# Fitting a nanobody to a helical face of a phage tail fiber assembly protein

The target is a tail fiber assembly protein from Enterobacteriaceae, and the sequence shown may be one domain of it. Proteins of this family help bacteriophage tail fibers fold and assemble.

Target sequence: MKYYFLDGAFYIDGLNNHIPDNAIEISSDEYHRLFDGQANGKIISAGNDGHPVLQEPIGLTREEEVARGEQKKQSLIDSAMQSISVLQMKLLAGRMLTDAETTRLNAVLDYIDAVQVIDTSTAPDINWPDFPVV

The binder is a nanobody, numbered sequentially along the chain shown.

Starting binder sequence: QVQLQESGGGLVQAGGSLRLSCAASGRTDGIRIMAWFRQTPGKEREFVAAIYMRVEFTLYADSVKGRLTISRGNAKNTVSLQMNVLKPDDTAVYYCAALSKDGSGNYGYWGQGTQVTVSS

Here is the predicted structure of the unmutated complex.
């Protein structure tokens, strides 16, 4: 089969009723290579010479990825602090915590310490610690 | 073992200000929370303010919100209590306390206290 390309569209001789006169003929190998690239997340577009090319999709900037990491860090700390709010209220009232409550308080505070020191400059490849199960 | 030392107490007129300080010494790397409590004669010790030493998170008793501010001091493992618009009802012995990882999870370390007296 013969394959053609014009302005982002593909045409196949014998399958399409009309192929534009100015469409560019491409090989079967090139046609399949382009669609394999699209299946792997790339974008097919027209190059400067009108031939189809593969491009990387537009993603977040480095600065945006770091900002998302900082936002997640703060969200994890806030959620962890909320999870011990009843224990905080007991401490405010001057009440003694049970052994189980003490274990949970220390585990959550250890988690907060670990999250606080995470280096977000490695975004998006950040390894967040797991929240404790206690 | 943690030792806490308060300073900055004294006599002040109503509407005035004082700044209390508490310095921790000894095995301080495990301190998680530092707090201020106060006690008047014949009453139970009451919570005033707390600060988490590794995150910017503070807690205040409702009776002191907007007038008292807990913050980290200039020296490591030091906290301050800035006390503004003081009222005679703020008269008490003010105690510094620390919650440390090496304790039971309660406030296990206490200073000797510093007297604050607010005259009208």
């Amino acid at each position: 089969m013969k394959y053609y390309f014009l302005d982002g569209a593909f045409y196949i001789d014998g399958l399409n009723n009309h192929i534009p006169d100015n469409a560019i003929e491409i090989s079967s190998d090139e046609y399949h290579r382009l669609f394999d690239g699209q299946a792997n997340g790339k974008i097919i577009s027209a190059g400067n010479d009108g031939h189809p090319v593969l491009q990387e999709p537009i993603g977040l900037t480095r600065e945006e990825e770091v900002a998302r990491g900082e936002q997640k860090k703060q969200s994890l700390i806030d959620s962890a602090m909320q999870s011990i709010s009843v224990l905080q209220m007991k401490l405010l009232a001057g009440r003694m915590l049970t052994d189980a409550e003490t274990t949970r308080l220390n585990a959550v505070l250890d988690y907060i310490d670990a999250v606080q020191v995470i280096d977000t400059s490695t975004a998006p490849d950040i390894n967040w610690p797991d929240f404790p199960v206690v | 073992q943690v030792q806490l030392q308060e300073s900055g107490g004294g006599l002040v007129q109503a509407g005035g200000s004082l700044r209390l300080s508490c310095a921790a010494s000894g095995r301080t790397d495990g301190i998680r929370i530092m707090a201020w409590f106060r006690q008047t004669p014949g009453k139970e010790r009451e919570f005033v303010a707390a600060i988490y030493m590794r995150v910017e998170f503070t807690l205040y008793a409702d009776s002191v919100k907007g007038r008292l501010t807990i913050s980290r001091g200039n020296a490591k493992n030091t906290v301050s209590l800035q006390m503004n618009v003081l009222k005679p009802d703020d008269t008490a012995v003010y105690y510094c306390a620390a919650l440390s990882k090496d304790g039971s999870g309660n406030y296990g370390y206490w200073g000797q206290g510093t007297q604050v007296t607010v005259s009208s």

Structures and outcomes alike are computed, not measured, so whether any of these designs really binds is unknown.

The site is mostly helical. One stretch offers the target's M81, Q88, L91 and L92, another its T102, L105, N106, L109, D110 and D113, and a loop between them adds M96 and L97. It is a greasy surface with an acidic edge. In the starting model, the binder's R32 and R54 reach the acidic edge, K101 pairs with D110, and Y52, F57, L59, L99 and Y107 cover hydrophobic ground. This starting binder is the first reference; each design below is built on the reference of its moment.

## 1. R32->Y

The single change is R32->Y, in CDR1. The binder with Y32 is predicted to bind the target far less avidly than the reference, which stays in place. In the reference, R32 forms salt bridges with the target's D110 and D113, hydrogen-bonds to N106 and to the backbone of L109, and lies against L109. The model doesn't place Y32 reliably. A likely factor is charge: tyrosine is neutral and cannot keep those salt bridges.

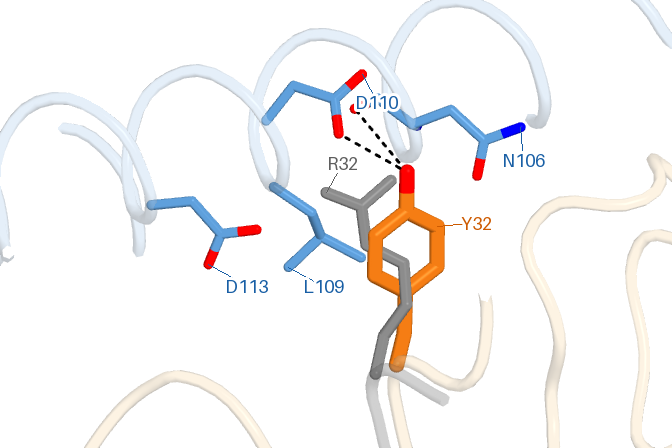
Close-up of R32->Y, with the old side chain in gray, the new one in orange and the target's N106, L109, D110 and D113 in blue. The close-ups each come from a single predicted structure, whose polar contacts are dashed; the discussion ignores those that don't recur across predictions.

## 2. Y52->S, S104->T and N106->F

Three changes come together: Y52->S in CDR2, with S104->T and N106->F in CDR3. Under this trio, predicted affinity for the target goes down sharply, and the reference is kept. Y52 had covered the target's M81, Q88 and L109 and hydrogen-bonded to Q88; N106 had touched M96 and L97 and bonded to the backbone of L97. None of the replacements has a dependable position. Serine is too small to replace tyrosine's aromatic surface, which may contribute, but the three effects cannot be separated.

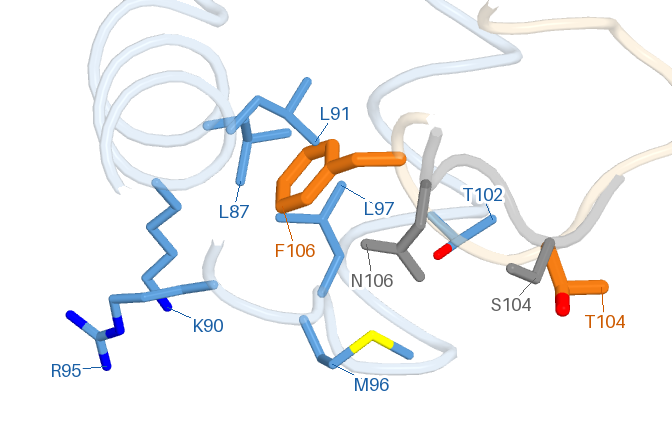
Close-up of N106->F and S104->T, the variant laid onto the earlier design's pose, with the target's L91, M96, L97 and T102 among the residues drawn.

## 3. S104->R

The one change is S104->R, in CDR3. The computed verdict on S104->R is essentially unchanged binding, so the reference remains. S104 makes a hydrogen bond to the target's T102 through its own backbone, and R104 makes the same one. That probably explains the tie: the contact doesn't depend on the side chain.

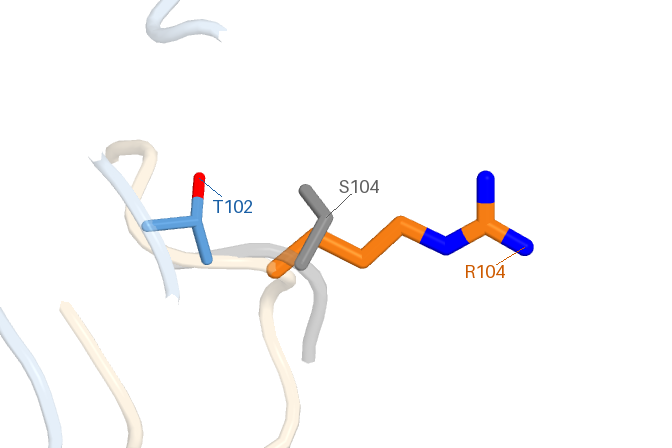
Close-up of S104->R beside the target's T102.

## 4. R32->L, L59->Y and K101->R

This design combines R32->L in CDR1, L59->Y in CDR2 and K101->R in CDR3. Set against the reference, it is modelled as worse, and it is not carried forward. The old R32 and K101 both pair with target acids, while L59 rests on Q88 and L92. The new contacts can't be read with any confidence. K101->R conserves charge, whereas R32->L removes it next to D110 and D113, a plausible cost, though the grouping leaves the blame open.

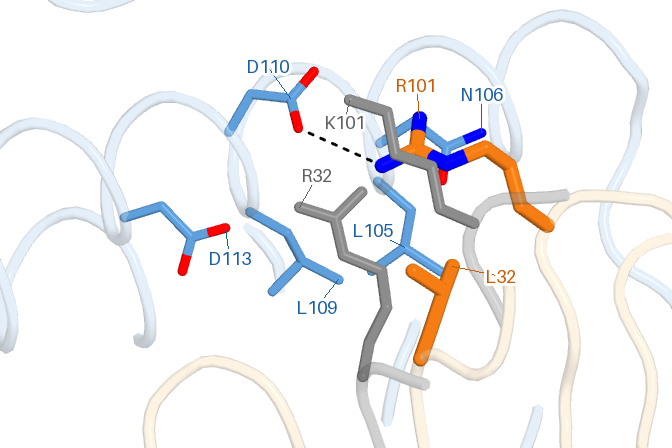
Close-up of R32->L and K101->R, with the target's L105, N106, L109, D110 and D113.

## 5. N106->L

Here N106->L, in CDR3, stands alone. The binder with L106 is expected to bind the target less avidly than the reference, which is retained. N106 lies against the target's M96 and L97, and its side chain hydrogen-bonds to the backbone of L97. The model is unsure where L106 sits. Leucine's nonpolar side chain cannot make that hydrogen bond, which may account for the loss.

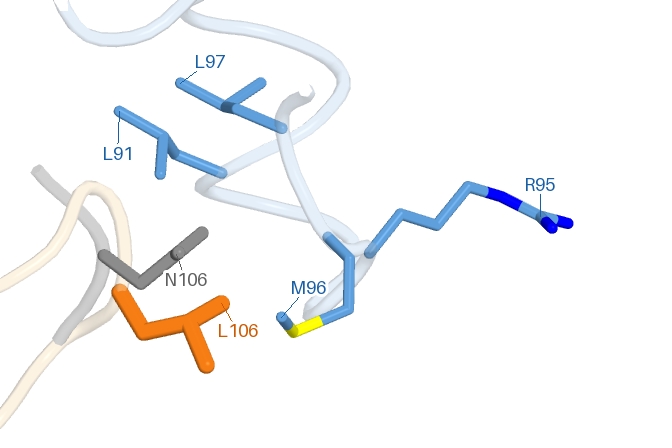
Close-up of N106->L, with the target's L91, R95, M96 and L97.

## 6. R32->Y, N106->R and Y107->F

R32->Y in CDR1 is joined by N106->R and Y107->F in CDR3. Under these three changes, predicted affinity for the target goes up, and this design becomes the reference. Y32 now touches the target's L109 and D113 and hydrogen-bonds to D110 and D113. R106 keeps contact with M96, and F107 covers L92 as well as L91. Elsewhere, the binder's F37 reaches L92, and the backbone of G105 bonds to that of L97. These gains may offset the lost arginine contacts, but no single change can claim the credit.

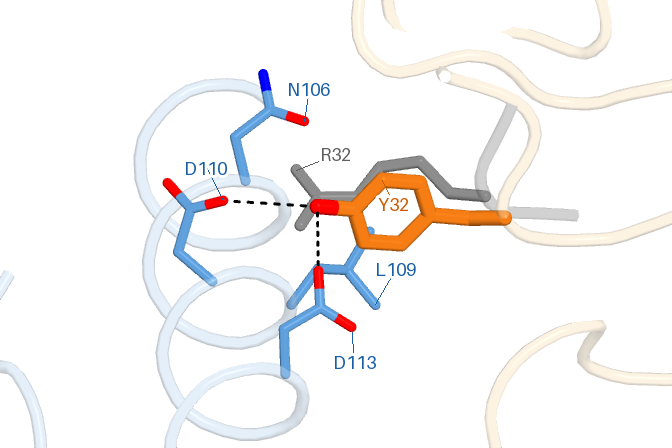
Close-up of R32->Y, with the target's N106, L109, D110 and D113.

## 7. V55->Y, K101->R and G105->D

The changes are V55->Y in CDR2, with K101->R and G105->D in CDR3. The predicted verdict on the set is strongly reduced binding, and the reference stands. V55 had rested on the target's Q116, K101 had paired with D110 and touched N106, and G105 had held L97 backbone to backbone. The new side chains have no trustworthy placement, so the contacts don't show which change does the harm.

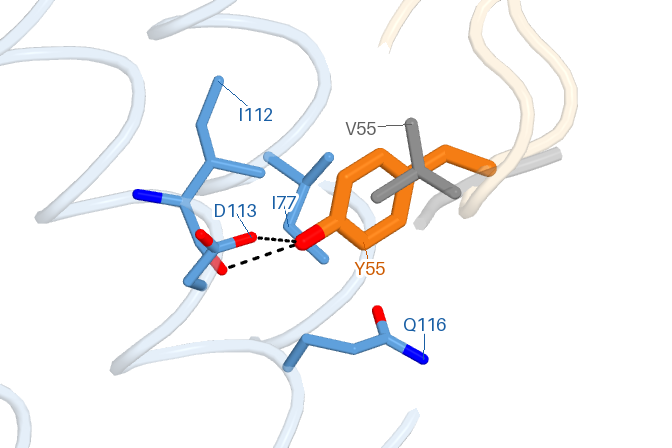
Close-up of V55->Y, with the target's I77, I112, D113 and Q116.

## 8. Y52->Q, S104->I and F107->L

Y52->Q in CDR2 is combined with S104->I and F107->L in CDR3. Compared with the reference, this design is modelled as far worse, and the reference is unchanged. Y52 had packed against the target's M81 and bonded to Q88, F107 had covered L91 and L92, and S104 had made only marginal contact. The replacements' contacts are unresolved. Two aromatic side chains disappear from a hydrophobic surface, a possible reason, although their shares are unknown.

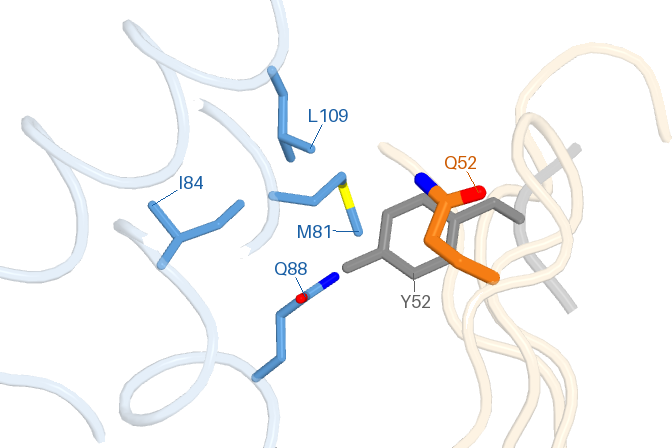
Close-up of Y52->Q, with the target's M81, I84, Q88 and L109.

## 9. Y32->W, Y52->R and S104->W

Three changes arrive together: Y32->W in CDR1, Y52->R in CDR2 and S104->W in CDR3. The binder carrying them is predicted to bind the target far less avidly than the reference, which is kept. Y32 had hydrogen-bonded to the target's D110 and D113, and Y52 to Q88 while covering M81. The model settles on no clear position for the new residues. Losing the aromatic ring at 52 may matter, but this group doesn't isolate it.

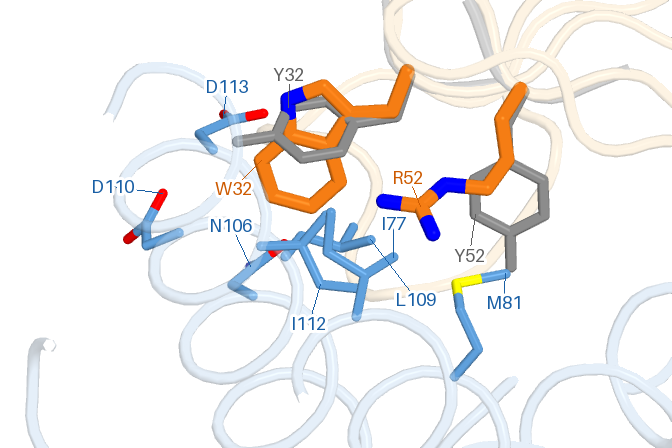
Close-up of Y32->W and Y52->R, the variant laid onto the earlier design's pose, with the target's M81, L109, D110 and D113 among the residues drawn.

## 10. L59->F

The only change is L59->F, in CDR2. Under L59->F, computed affinity for the target goes up, and this design becomes the reference. L59 had made only slight contact with the target's Q88 and L92; F59 packs firmly on M81 and Q88. Nearby, Y52 gains contact with Q88 and F57 with I77, while Y32 loses its hydrogen bond to D113. The larger aromatic side chain probably helps by covering more of the surface.

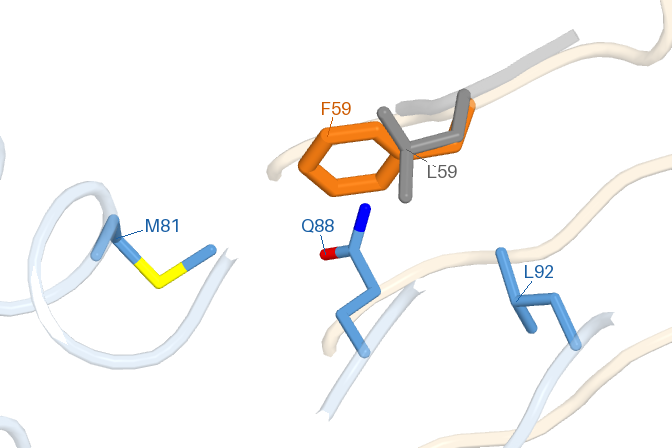
Close-up of L59->F, with the target's M81, Q88 and L92.

## 11. Y52->D

Y52->D, in CDR2, is tested by itself. The predicted verdict on Y52->D is severely reduced binding, so the reference holds. Y52 covers the target's M81, Q88 and L109 and hydrogen-bonds to Q88, whereas D52 cannot be placed with confidence. Aspartate is small and charged, so it is likely a poor substitute for an aromatic ring on this largely hydrophobic patch.

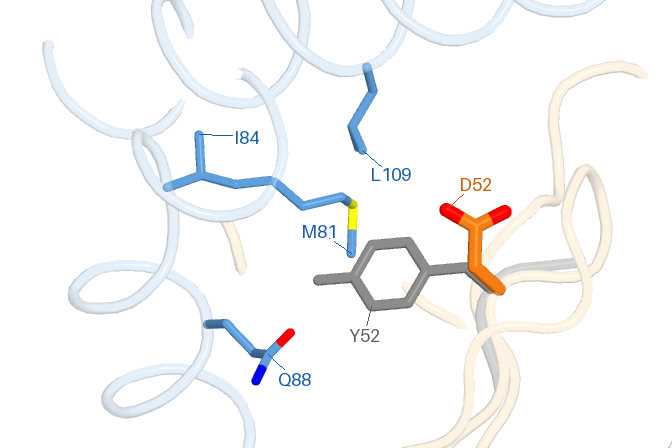
Close-up of Y52->D, the variant laid onto the earlier design's pose, with the target's M81, I84, Q88 and L109.

## 12. Y52->M, V55->R and G103->A

This design carries Y52->M and V55->R in CDR2 and G103->A in CDR3. Relative to the reference, it is modelled as far worse and goes no further. Y52 had the contacts just described, V55 rested on the target's Q116, and G103 made only light contact with T102 and N106. The new arrangement is unclear. Methionine is hydrophobic but lacks tyrosine's ring and hydroxyl, which may contribute; the grouping prevents a firmer reading.

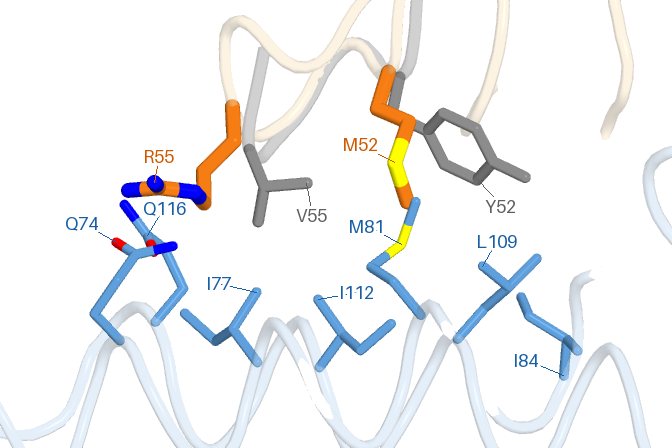
Close-up of Y52->M and V55->R, the variant laid onto the earlier design's pose, with the target's I77, M81, L109 and Q116 among the residues drawn.

## 13. K101->Y

The change is K101->Y, in CDR3. The binder with Y101 is expected to bind the target far less avidly than the reference, which remains. K101 forms a salt bridge with the target's D110 and packs against D110 and N106; Y101 has no reliable position. Tyrosine carries no positive charge to pair with D110, the likeliest reason for the drop.

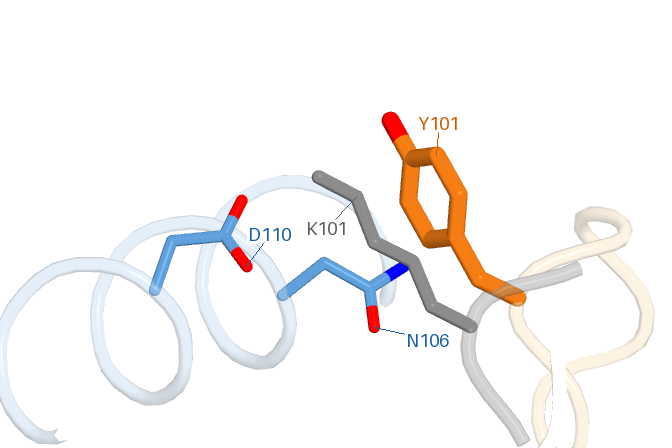
Close-up of K101->Y, with the target's N106 and D110.

## 14. L99->V

L99->V, in CDR3, is the sole change. Under L99->V, predicted affinity for the target goes down, and the reference is retained. L99 packs on the target's L91 and L105, while V99 keeps no lasting contact with the target. Valine is also hydrophobic but shorter, so reach is probably what is missing.

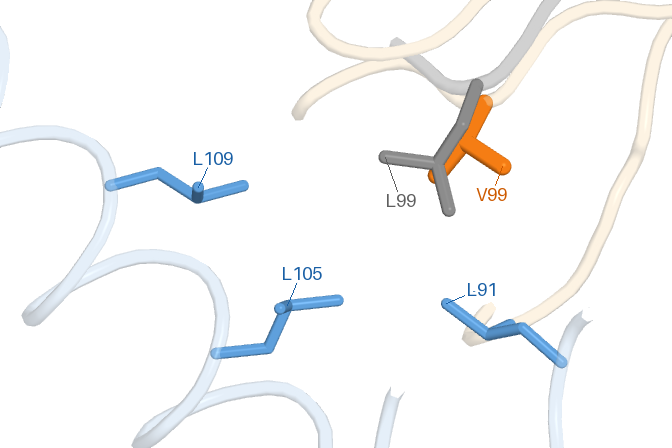
Close-up of L99->V, with the target's L91, L105 and L109.

## 15. F57->K

A single change, F57->K, falls in CDR2. The computed verdict on F57->K is greatly improved binding, and this design becomes the reference. F57 had packed on the target's I77 and M81. K57 keeps M81 and adds a salt bridge with D78. The binder's R54 also gains contact with Q116, while K101 loses its packing on D110. The new pairing of opposite charges is the likely main benefit.

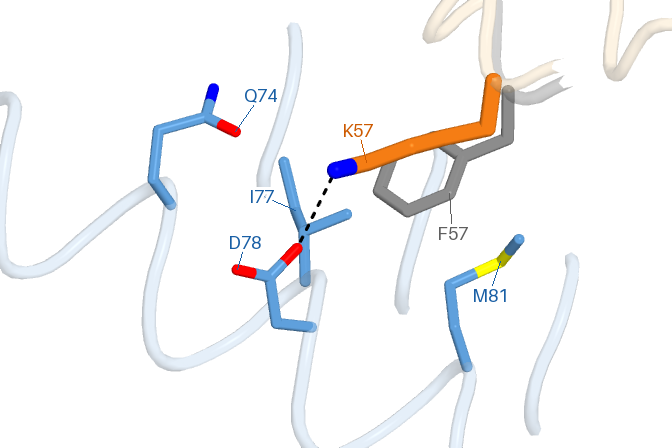
Close-up of F57->K, with the target's Q74, I77, D78 and M81.

## 16. F59->L, K101->R and D102->E

The changes are F59->L in CDR2, with K101->R and D102->E in CDR3. Measured against the reference, this design is modelled as roughly equivalent, so the reference stays. L59 keeps the target's Q88 but gives up M81. R101 preserves the salt bridge with D110 and adds packing there, and residue 102 has no steady target contact either way. Conserved charge at 101 may help hold the balance, though the separate effects are hidden.

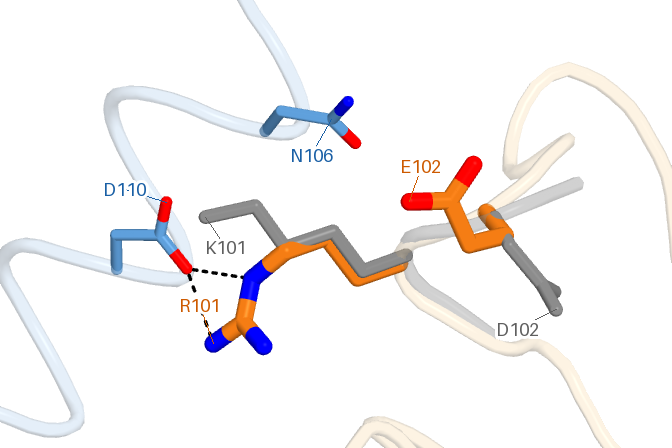
Close-up of K101->R and D102->E, with the target's N106 and D110.

## The best design overall

The reference set by F57->K finishes as the best design, predicted to bind far better than the starting binder. It carries R32->Y, F57->K, L59->F, N106->R and Y107->F.

Final binder sequence: QVQLQESGGGLVQAGGSLRLSCAASGRTDGIYIMAWFRQTPGKEREFVAAIYMRVEKTFYADSVKGRLTISRGNAKNTVSLQMNVLKPDDTAVYYCAALSKDGSGRFGYWGQGTQVTVSS

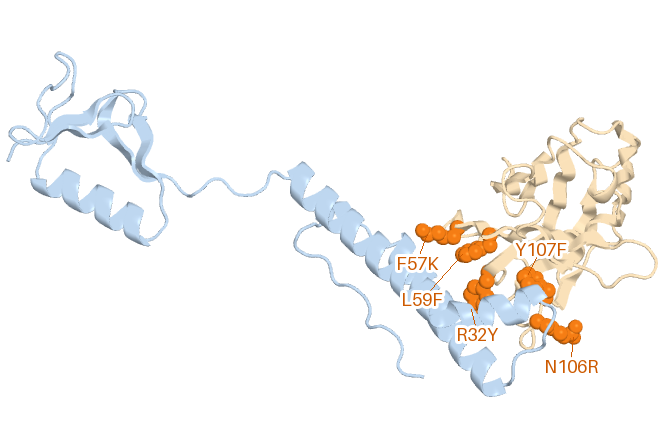
The whole final complex, with the target in pale blue, the binder in pale orange and the side chains that differ from the start as orange spheres.

## What this target wants from a binder

The predictions favor aromatic and hydrophobic cover over the helices, with positive charge set opposite the target's acids. Position 52 is the firmest case: tyrosine serves M81, Q88 and L109, and every design that replaces it is predicted far worse, including aspartate alone. Position 99 favors leucine's reach over valine's. At 59, phenylalanine beats leucine when tested alone, but leucine returns without clear loss in a combined design, so that preference is softer.

Lysine at 57 is favored for pairing with D78 while still touching M81. Position 101 needs a positive charge facing D110: tyrosine fares badly, and arginine is tolerated in at least one combination.

Position 32 depends on its surroundings. Tyrosine replacing arginine is poor alone, yet belongs to a better design alongside R106 and F107. Those two partners were never tested singly, so their merit is provisional; leucine at 106 is disfavored in the starting background. At 104, the backbone contact with T102 makes arginine acceptable there.

The predictions advise against giving up the ring at 52, the charge at 101 or the length at 99. Changes at 55 and 105 appear only in poor combinations, so caution there is sensible but unproven.